Student: What surface of the target does this binder cover?

Tutor: A mostly helical patch on ribosomal-protein-alanine acetyltransferase from Shimia thalassica, where hydrophobic side chains lie among charged and polar ones. The binder, a 92-residue minibinder, meets it mainly with its third and fourth helices. All structures and outcomes here are computed, not measured.

Student: The target's sequence is: MIPAGVLQFAPSTEASAIELAELRALAMKPGLTRLGRYDDTRVRSRFLETFSPEHTTQVLDNGLLAAFFVLREQDDHLLLDHLYVHPDWQGQNIGRRVINHVIDQSSTKGLPVRLMALKESPANQFYQSCGFHKTGETAFDILYERPLP

The starting binder's sequence is: NEEEEEEDQKEFIEDMEELIKELKKERPEKAKEIKKAYEEVKKNFKKYSPEERRQIFVYGRALARLAMRTKSPVVAQQVLEFLNEARRLAQQ

Taking that as the incumbent, our best design so far, does changing its Gln78 to Ala make it stick better?

Tutor: No, predicted binding is far worse. Gln78, in helix 4, hydrogen-bonds to the backbone of target Ala15 and rests against target Ile18. Alanine lacks both the amide and the reach, which may be why the mutant has no reliable modelled placement.

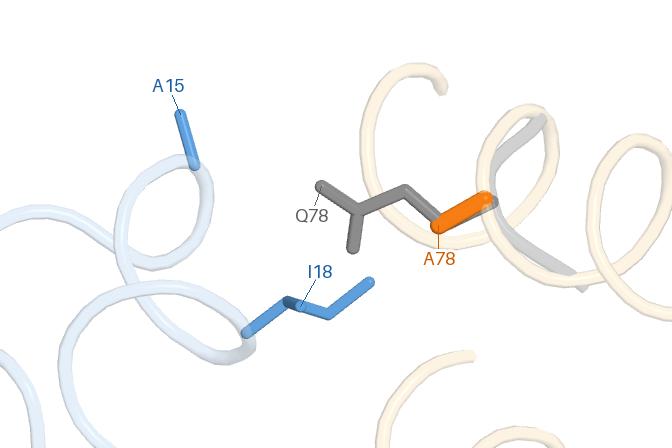
Binder Gln78 to Ala, with the old side chain gray, the new one orange, and target Ala15 and Ile18 blue. Each close-up shows one of several predicted models, with close polar atoms joined by dashes; the text goes by what most predictions agree on, which may be fewer bonds.

Student: Does the mutant with Tyr59 to Arg and Arg69 to Gln bind more tightly than the incumbent?

Tutor: No, far less tightly, by prediction. In helix 3, Tyr59 lies against target Arg44 and Leu48, while Arg69 hydrogen-bonds to the target backbone at Leu48, Glu49 and Phe51. The mutant finds no convincing docked position. Charge repulsion near target Arg44 or lost backbone bonds could each be responsible.

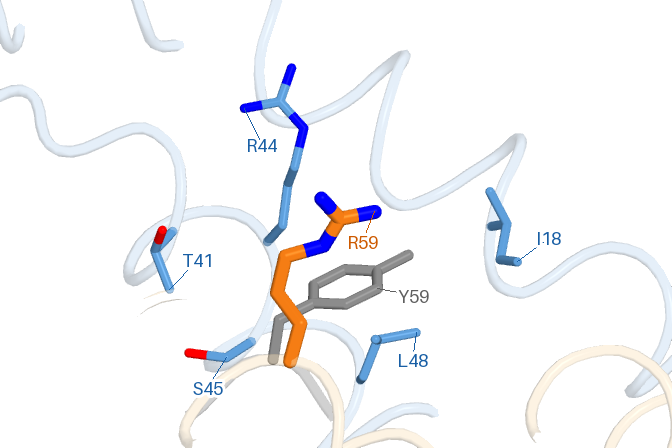
Binder Tyr59 to Arg, laid onto the earlier design's pose, with target Ile18, Thr41, Arg44, Ser45 and Leu48.

Student: If the incumbent acquires Gln55 to His and Leu63 to Glu, which way does binding move?

Tutor: Sharply downward, the prediction says. Both sit in helix 3, where Gln55 grazes target Thr41 and Leu63 nestles against target Ile18. The mutant's placement is uncertain. A charge beside that hydrophobic residue is plausibly costly, though this pair cannot separate the changes.

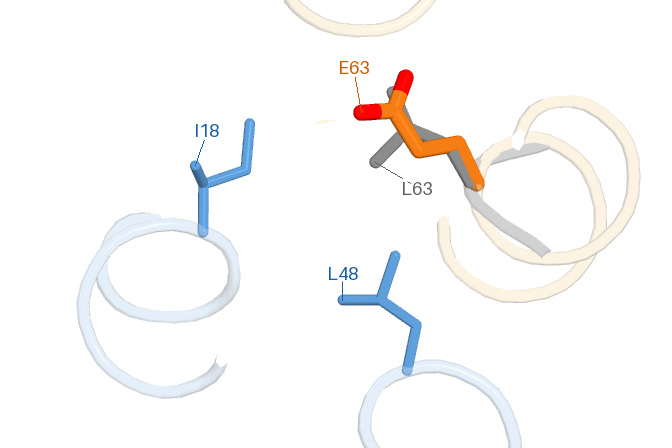
Binder Leu63 to Glu, with target Ile18 and Leu48.

Student: Is Ser72 to Thr expected to keep, gain or lose binding?

Tutor: It is expected to lose binding. This loop position touches target Glu14 with either side chain, so the contacts do not explain the loss. The starting design remains the incumbent.

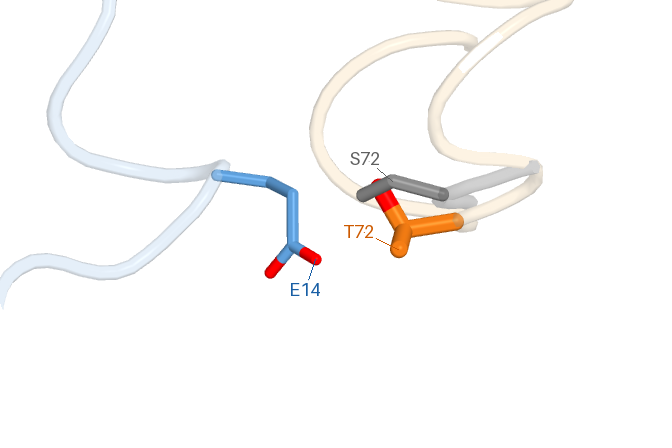
Binder Ser72 to Thr, with target Glu14.

Student: Is binding worse or better with Asn1 to Ser and Arg54 to His?

Tutor: Better, as modelled. Position 1, at the binder's tip, has no lasting target contact either way. In helix 3, Arg54's salt bridge to target Asp39 gives way to a hydrogen bond from His54, which also leans on target Thr41 and Arg42. Target Arg42 additionally gains a salt bridge from binder Asp8 and contact with binder Val58. Removing a positive charge near it may help, though neither change is tested alone. Both carry forward.

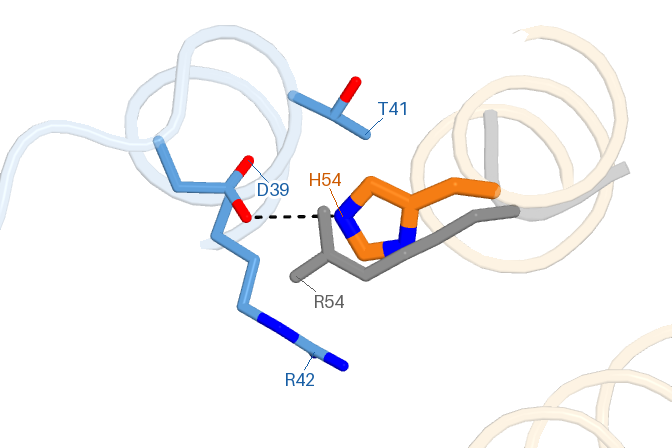
Binder Arg54 to His, with target Asp39, Thr41 and Arg42.

Student: Do Gln55 to Met and Val58 to Ala together make the binder stick better?

Tutor: No, they make predicted binding far worse. Met55 only brushes target Thr41, as glutamine does. Val58, also in helix 3, sits against target Thr41 and Arg42, whereas alanine merely skims target Thr41 and Ser45. Binder Asp8 and His54 lose their contacts with target Arg42, and binder Arg61 loses its salt bridge to target Glu49. Lost bulk may loosen this region, but methionine could share the blame.

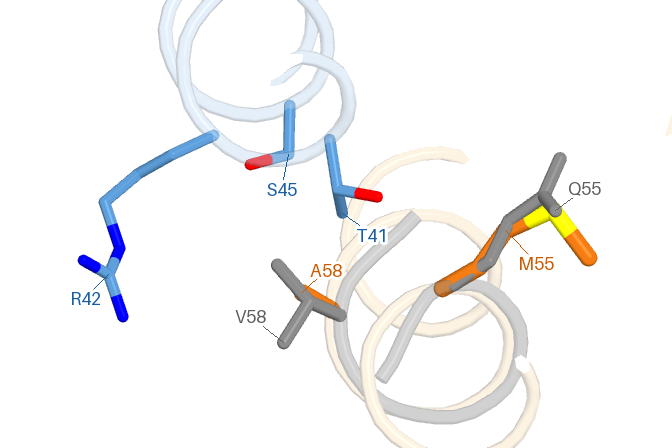
Binder Val58 to Ala and Gln55 to Met, with target Thr41, Arg42 and Ser45.

Student: Does the Asp15 to Thr mutant bind more tightly than the incumbent?

Tutor: Yes, it is predicted to bind more tightly. Neither side chain at this helix 1 position holds a contact with the target. Elsewhere, binder Ala62 now touches target Glu49, and binder Arg65 forms a salt bridge with it. The benefit is presumably indirect. Thr15 joins the incumbent.

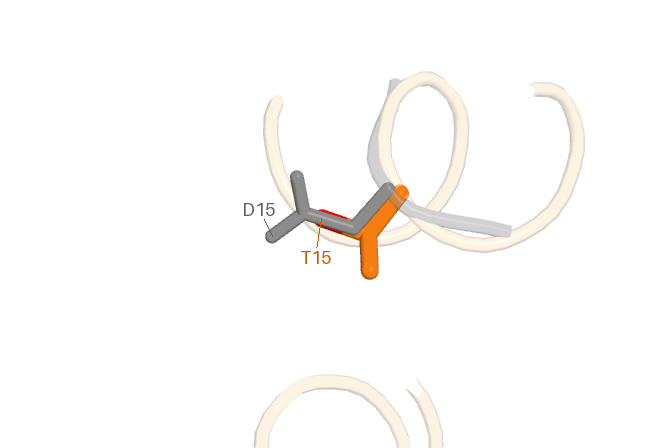
Binder Asp15 to Thr, with no target residue near enough to draw.

Student: Suppose the incumbent acquires Leu66 to Met. Where does binding go?

Tutor: Far downward, by prediction. Leu66, in helix 3, rests on target Phe51. Methionine keeps that contact and also reaches target Glu14 and Ala17, so the contacts alone do not account for the drop. Its more flexible chain may be costlier to hold in place.

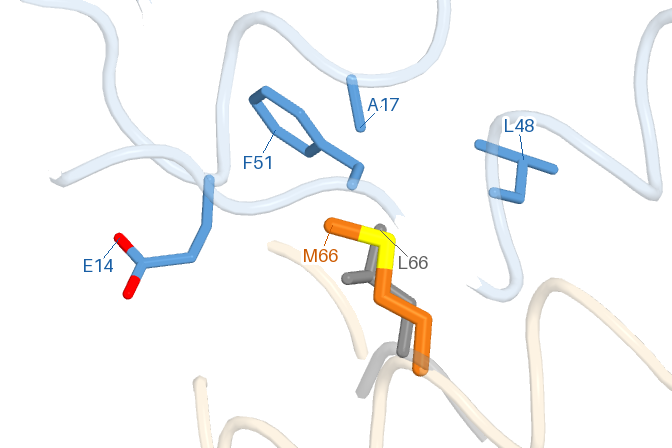
Binder Leu66 to Met, with target Glu14, Ala17, Leu48 and Phe51.

Student: Should Gln55 to His alone keep, gain or lose binding?

Tutor: It is expected to gain binding. Glutamine's glancing contact with target Thr41 becomes a hydrogen bond from histidine, whose ring may present a nitrogen at a suitable angle. His55 carries forward. This also points to Leu63 to Glu as the harmful change in the earlier pair, although the background differs.

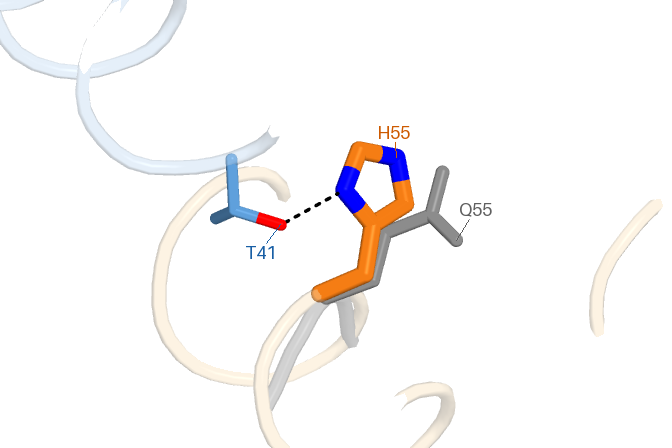
Binder Gln55 to His, with target Thr41.

Student: Is binding worse or better with Glu4 to Asp?

Tutor: Neither; predicted binding is about the same. Glu4, in helix 1, forms a salt bridge with target Arg42, while the shorter aspartate makes no stable contact. That bridge seems dispensable. The incumbent keeps Glu4.

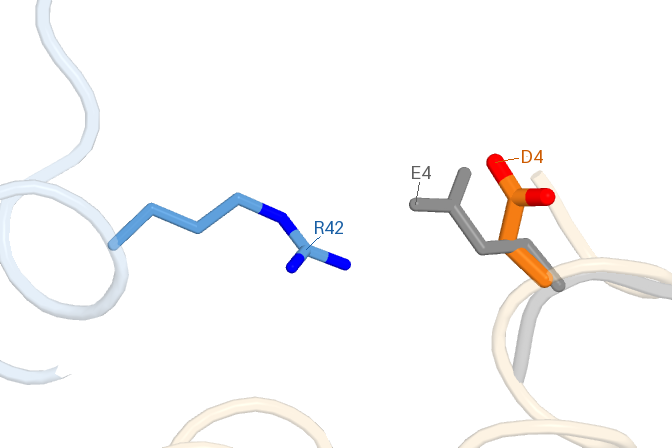
Binder Glu4 to Asp, with target Arg42.

Student: Does Arg65 to Tyr make the binder stick better?

Tutor: No, modelled binding stays roughly where it is. The salt bridge from this helix 3 position to target Glu49 dwindles to a faint touch, and binder Ala62 loses contact with that glutamate. Meanwhile binder Val58 meets target Arg42, and binder Arg61 no longer crowds that like charge. These effects may cancel, and Arg65 stays.

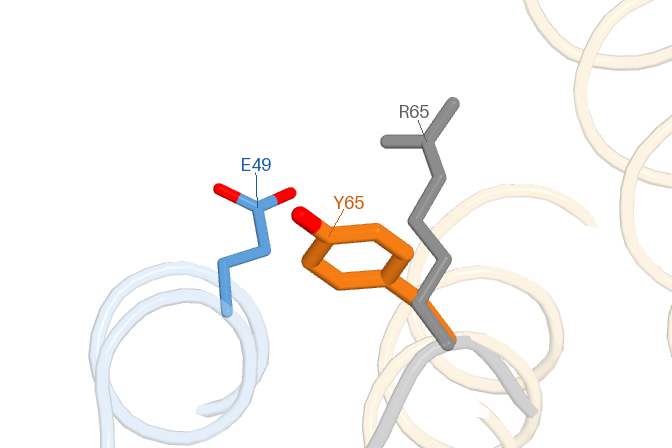
Binder Arg65 to Tyr, with target Glu49.

Student: Does the Leu66 to Phe mutant bind more tightly than the incumbent?

Tutor: No, about as tightly, by prediction. The ring retains target Phe51 and adds target Glu14, Ala17 and Pro53, while binder Leu63 reaches target Leu48. However, target Glu49 loses its links to binder Arg61, Ala62 and Arg65. Broader packing may just offset those losses. Leu66 stays.

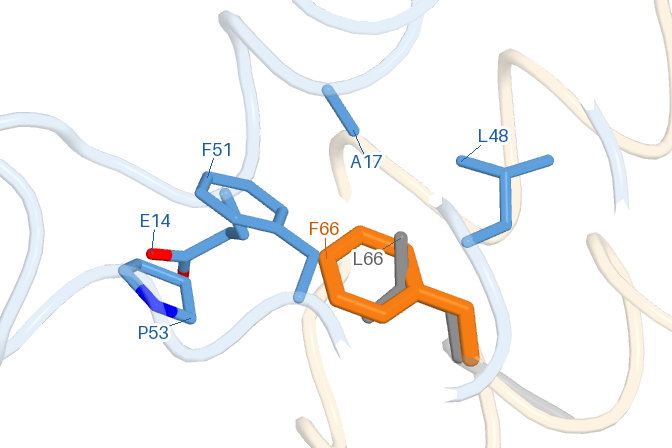
Binder Leu66 to Phe, with target Glu14, Ala17, Leu48, Phe51 and Pro53.

Student: If the incumbent acquires Val58 to Trp, which way does binding move?

Tutor: Probably nowhere; the prediction is flat. Valine contacts target Thr41, whereas tryptophan lies against target Arg42. That arginine loses its salt bridges to binder Glu4 and Asp8, but also its unfavorable closeness to binder Arg61. Extra bulk appears tolerated without benefit, and Val58 stays.

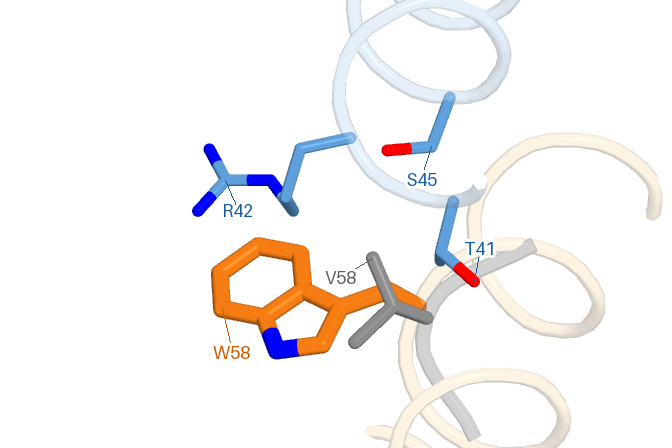
Binder Val58 to Trp, with target Thr41, Arg42 and Ser45.

Student: Is the mutant with Leu63 to Met and Arg65 to Tyr expected to keep, gain or lose binding?

Tutor: It is expected to lose binding. Met63 keeps leucine's contact with target Ile18 and adds target Leu48, while Tyr65 again gives up the salt bridge to target Glu49. Since Tyr65 alone is about neutral, methionine appears responsible, at least in this combination, despite touching more of the target.

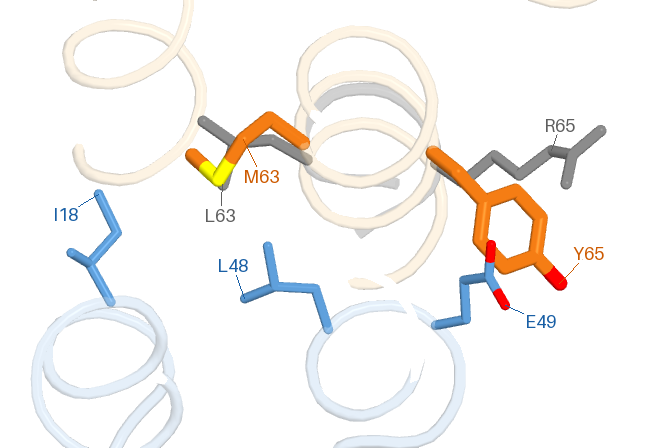
Binder Leu63 to Met and Arg65 to Tyr, with target Ile18, Leu48 and Glu49.

Student: Is binding worse or better with His54 to Gln?

Tutor: Neither, as computed. Histidine's hydrogen bond to target Asp39 and its packing against target Thr41 and Arg42 all fade to light touches. Target Arg42 loses both its attraction to binder Asp8 and its repulsion from binder Arg61. Histidine's particular contacts thus seem inessential, though the incumbent retains it.

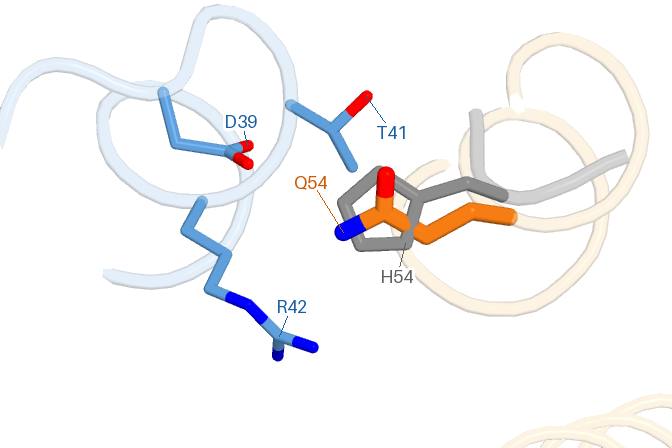
Binder His54 to Gln, with target Asp39, Thr41 and Arg42.

Student: Does Leu66 to Ile make the binder stick better?

Tutor: No, predicted binding is far worse. Leucine sits against target Phe51, but the isoleucine mutant cannot be placed with confidence. These side chains are equal in size, so shape is the likely cause: isoleucine branches next to the backbone, which may suit neither the helix nor this hydrophobic patch.

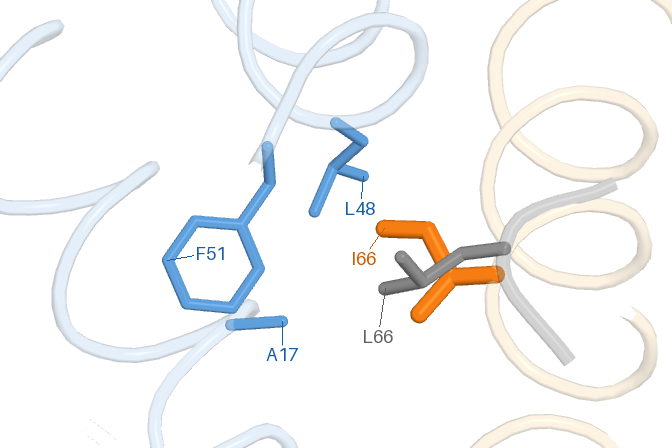
Binder Leu66 to Ile, with target Ala17, Leu48 and Phe51.

Student: Does the Arg69 to His mutant bind more tightly than the incumbent?

Tutor: No, it is predicted to bind far less tightly. Arginine's hydrogen bonds to the backbone of target Leu48, Glu49 and Phe51 vanish, and histidine holds no contact in their place. It is probably too short to reach the carbonyls at the end of that target helix.

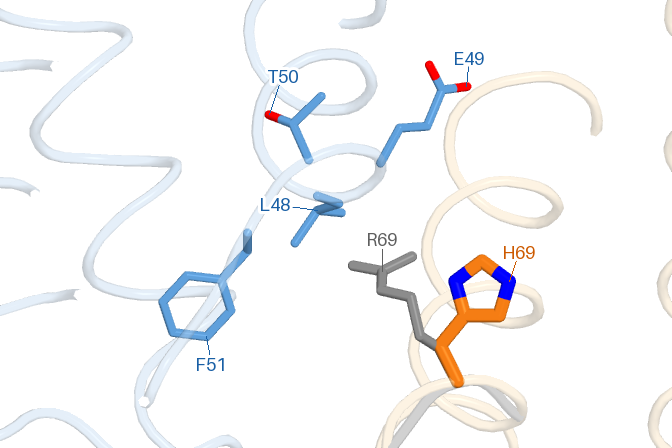
Binder Arg69 to His, with target Leu48, Glu49, Thr50 and Phe51.

Student: Which design is best overall?

Tutor: The incumbent carrying Asn1 to Ser, Asp15 to Thr, Arg54 to His and Gln55 to His. Its predicted binding is far better than the starting design's, and its interface is modelled with confidence.

Its sequence is: SEEEEEEDQKEFIETMEELIKELKKERPEKAKEIKKAYEEVKKNFKKYSPEERHHIFVYGRALARLAMRTKSPVVAQQVLEFLNEARRLAQQ

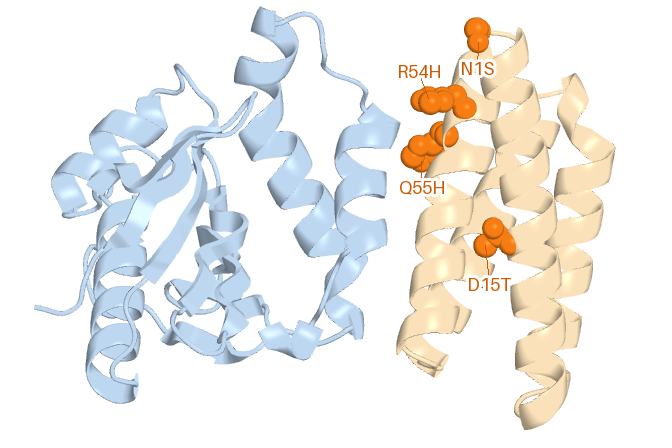
The whole final complex, with the target pale blue, the binder pale orange, and side chains that differ from the start as orange spheres.

Student: What does this target want from a binder?

Tutor: The predictions favor long polar side chains that reach its backbone: binder Arg69 for target Leu48, Glu49 and Phe51, and binder Gln78 for target Ala15. They also favor well-shaped hydrophobic residues, with binder Leu63 against target Ile18 and leucine or phenylalanine at binder position 66 against target Phe51. Binder Tyr59 covers target Arg44 and Leu48, though its contribution is not isolated.

Around target Thr41 and Arg42, they favor a hydrogen-bonding histidine at binder position 55, probably at least valine's bulk at 58, and probably histidine or glutamine over arginine at 54. Away from the interface, binder Thr15 is preferred to aspartate. The salt bridges from binder Glu4 and Arg65 appear individually expendable.

In the binder, the predictions argue against shortening Arg69 or Gln78, against methionine or isoleucine at 66, against threonine at 72, and probably against glutamate or methionine at 63.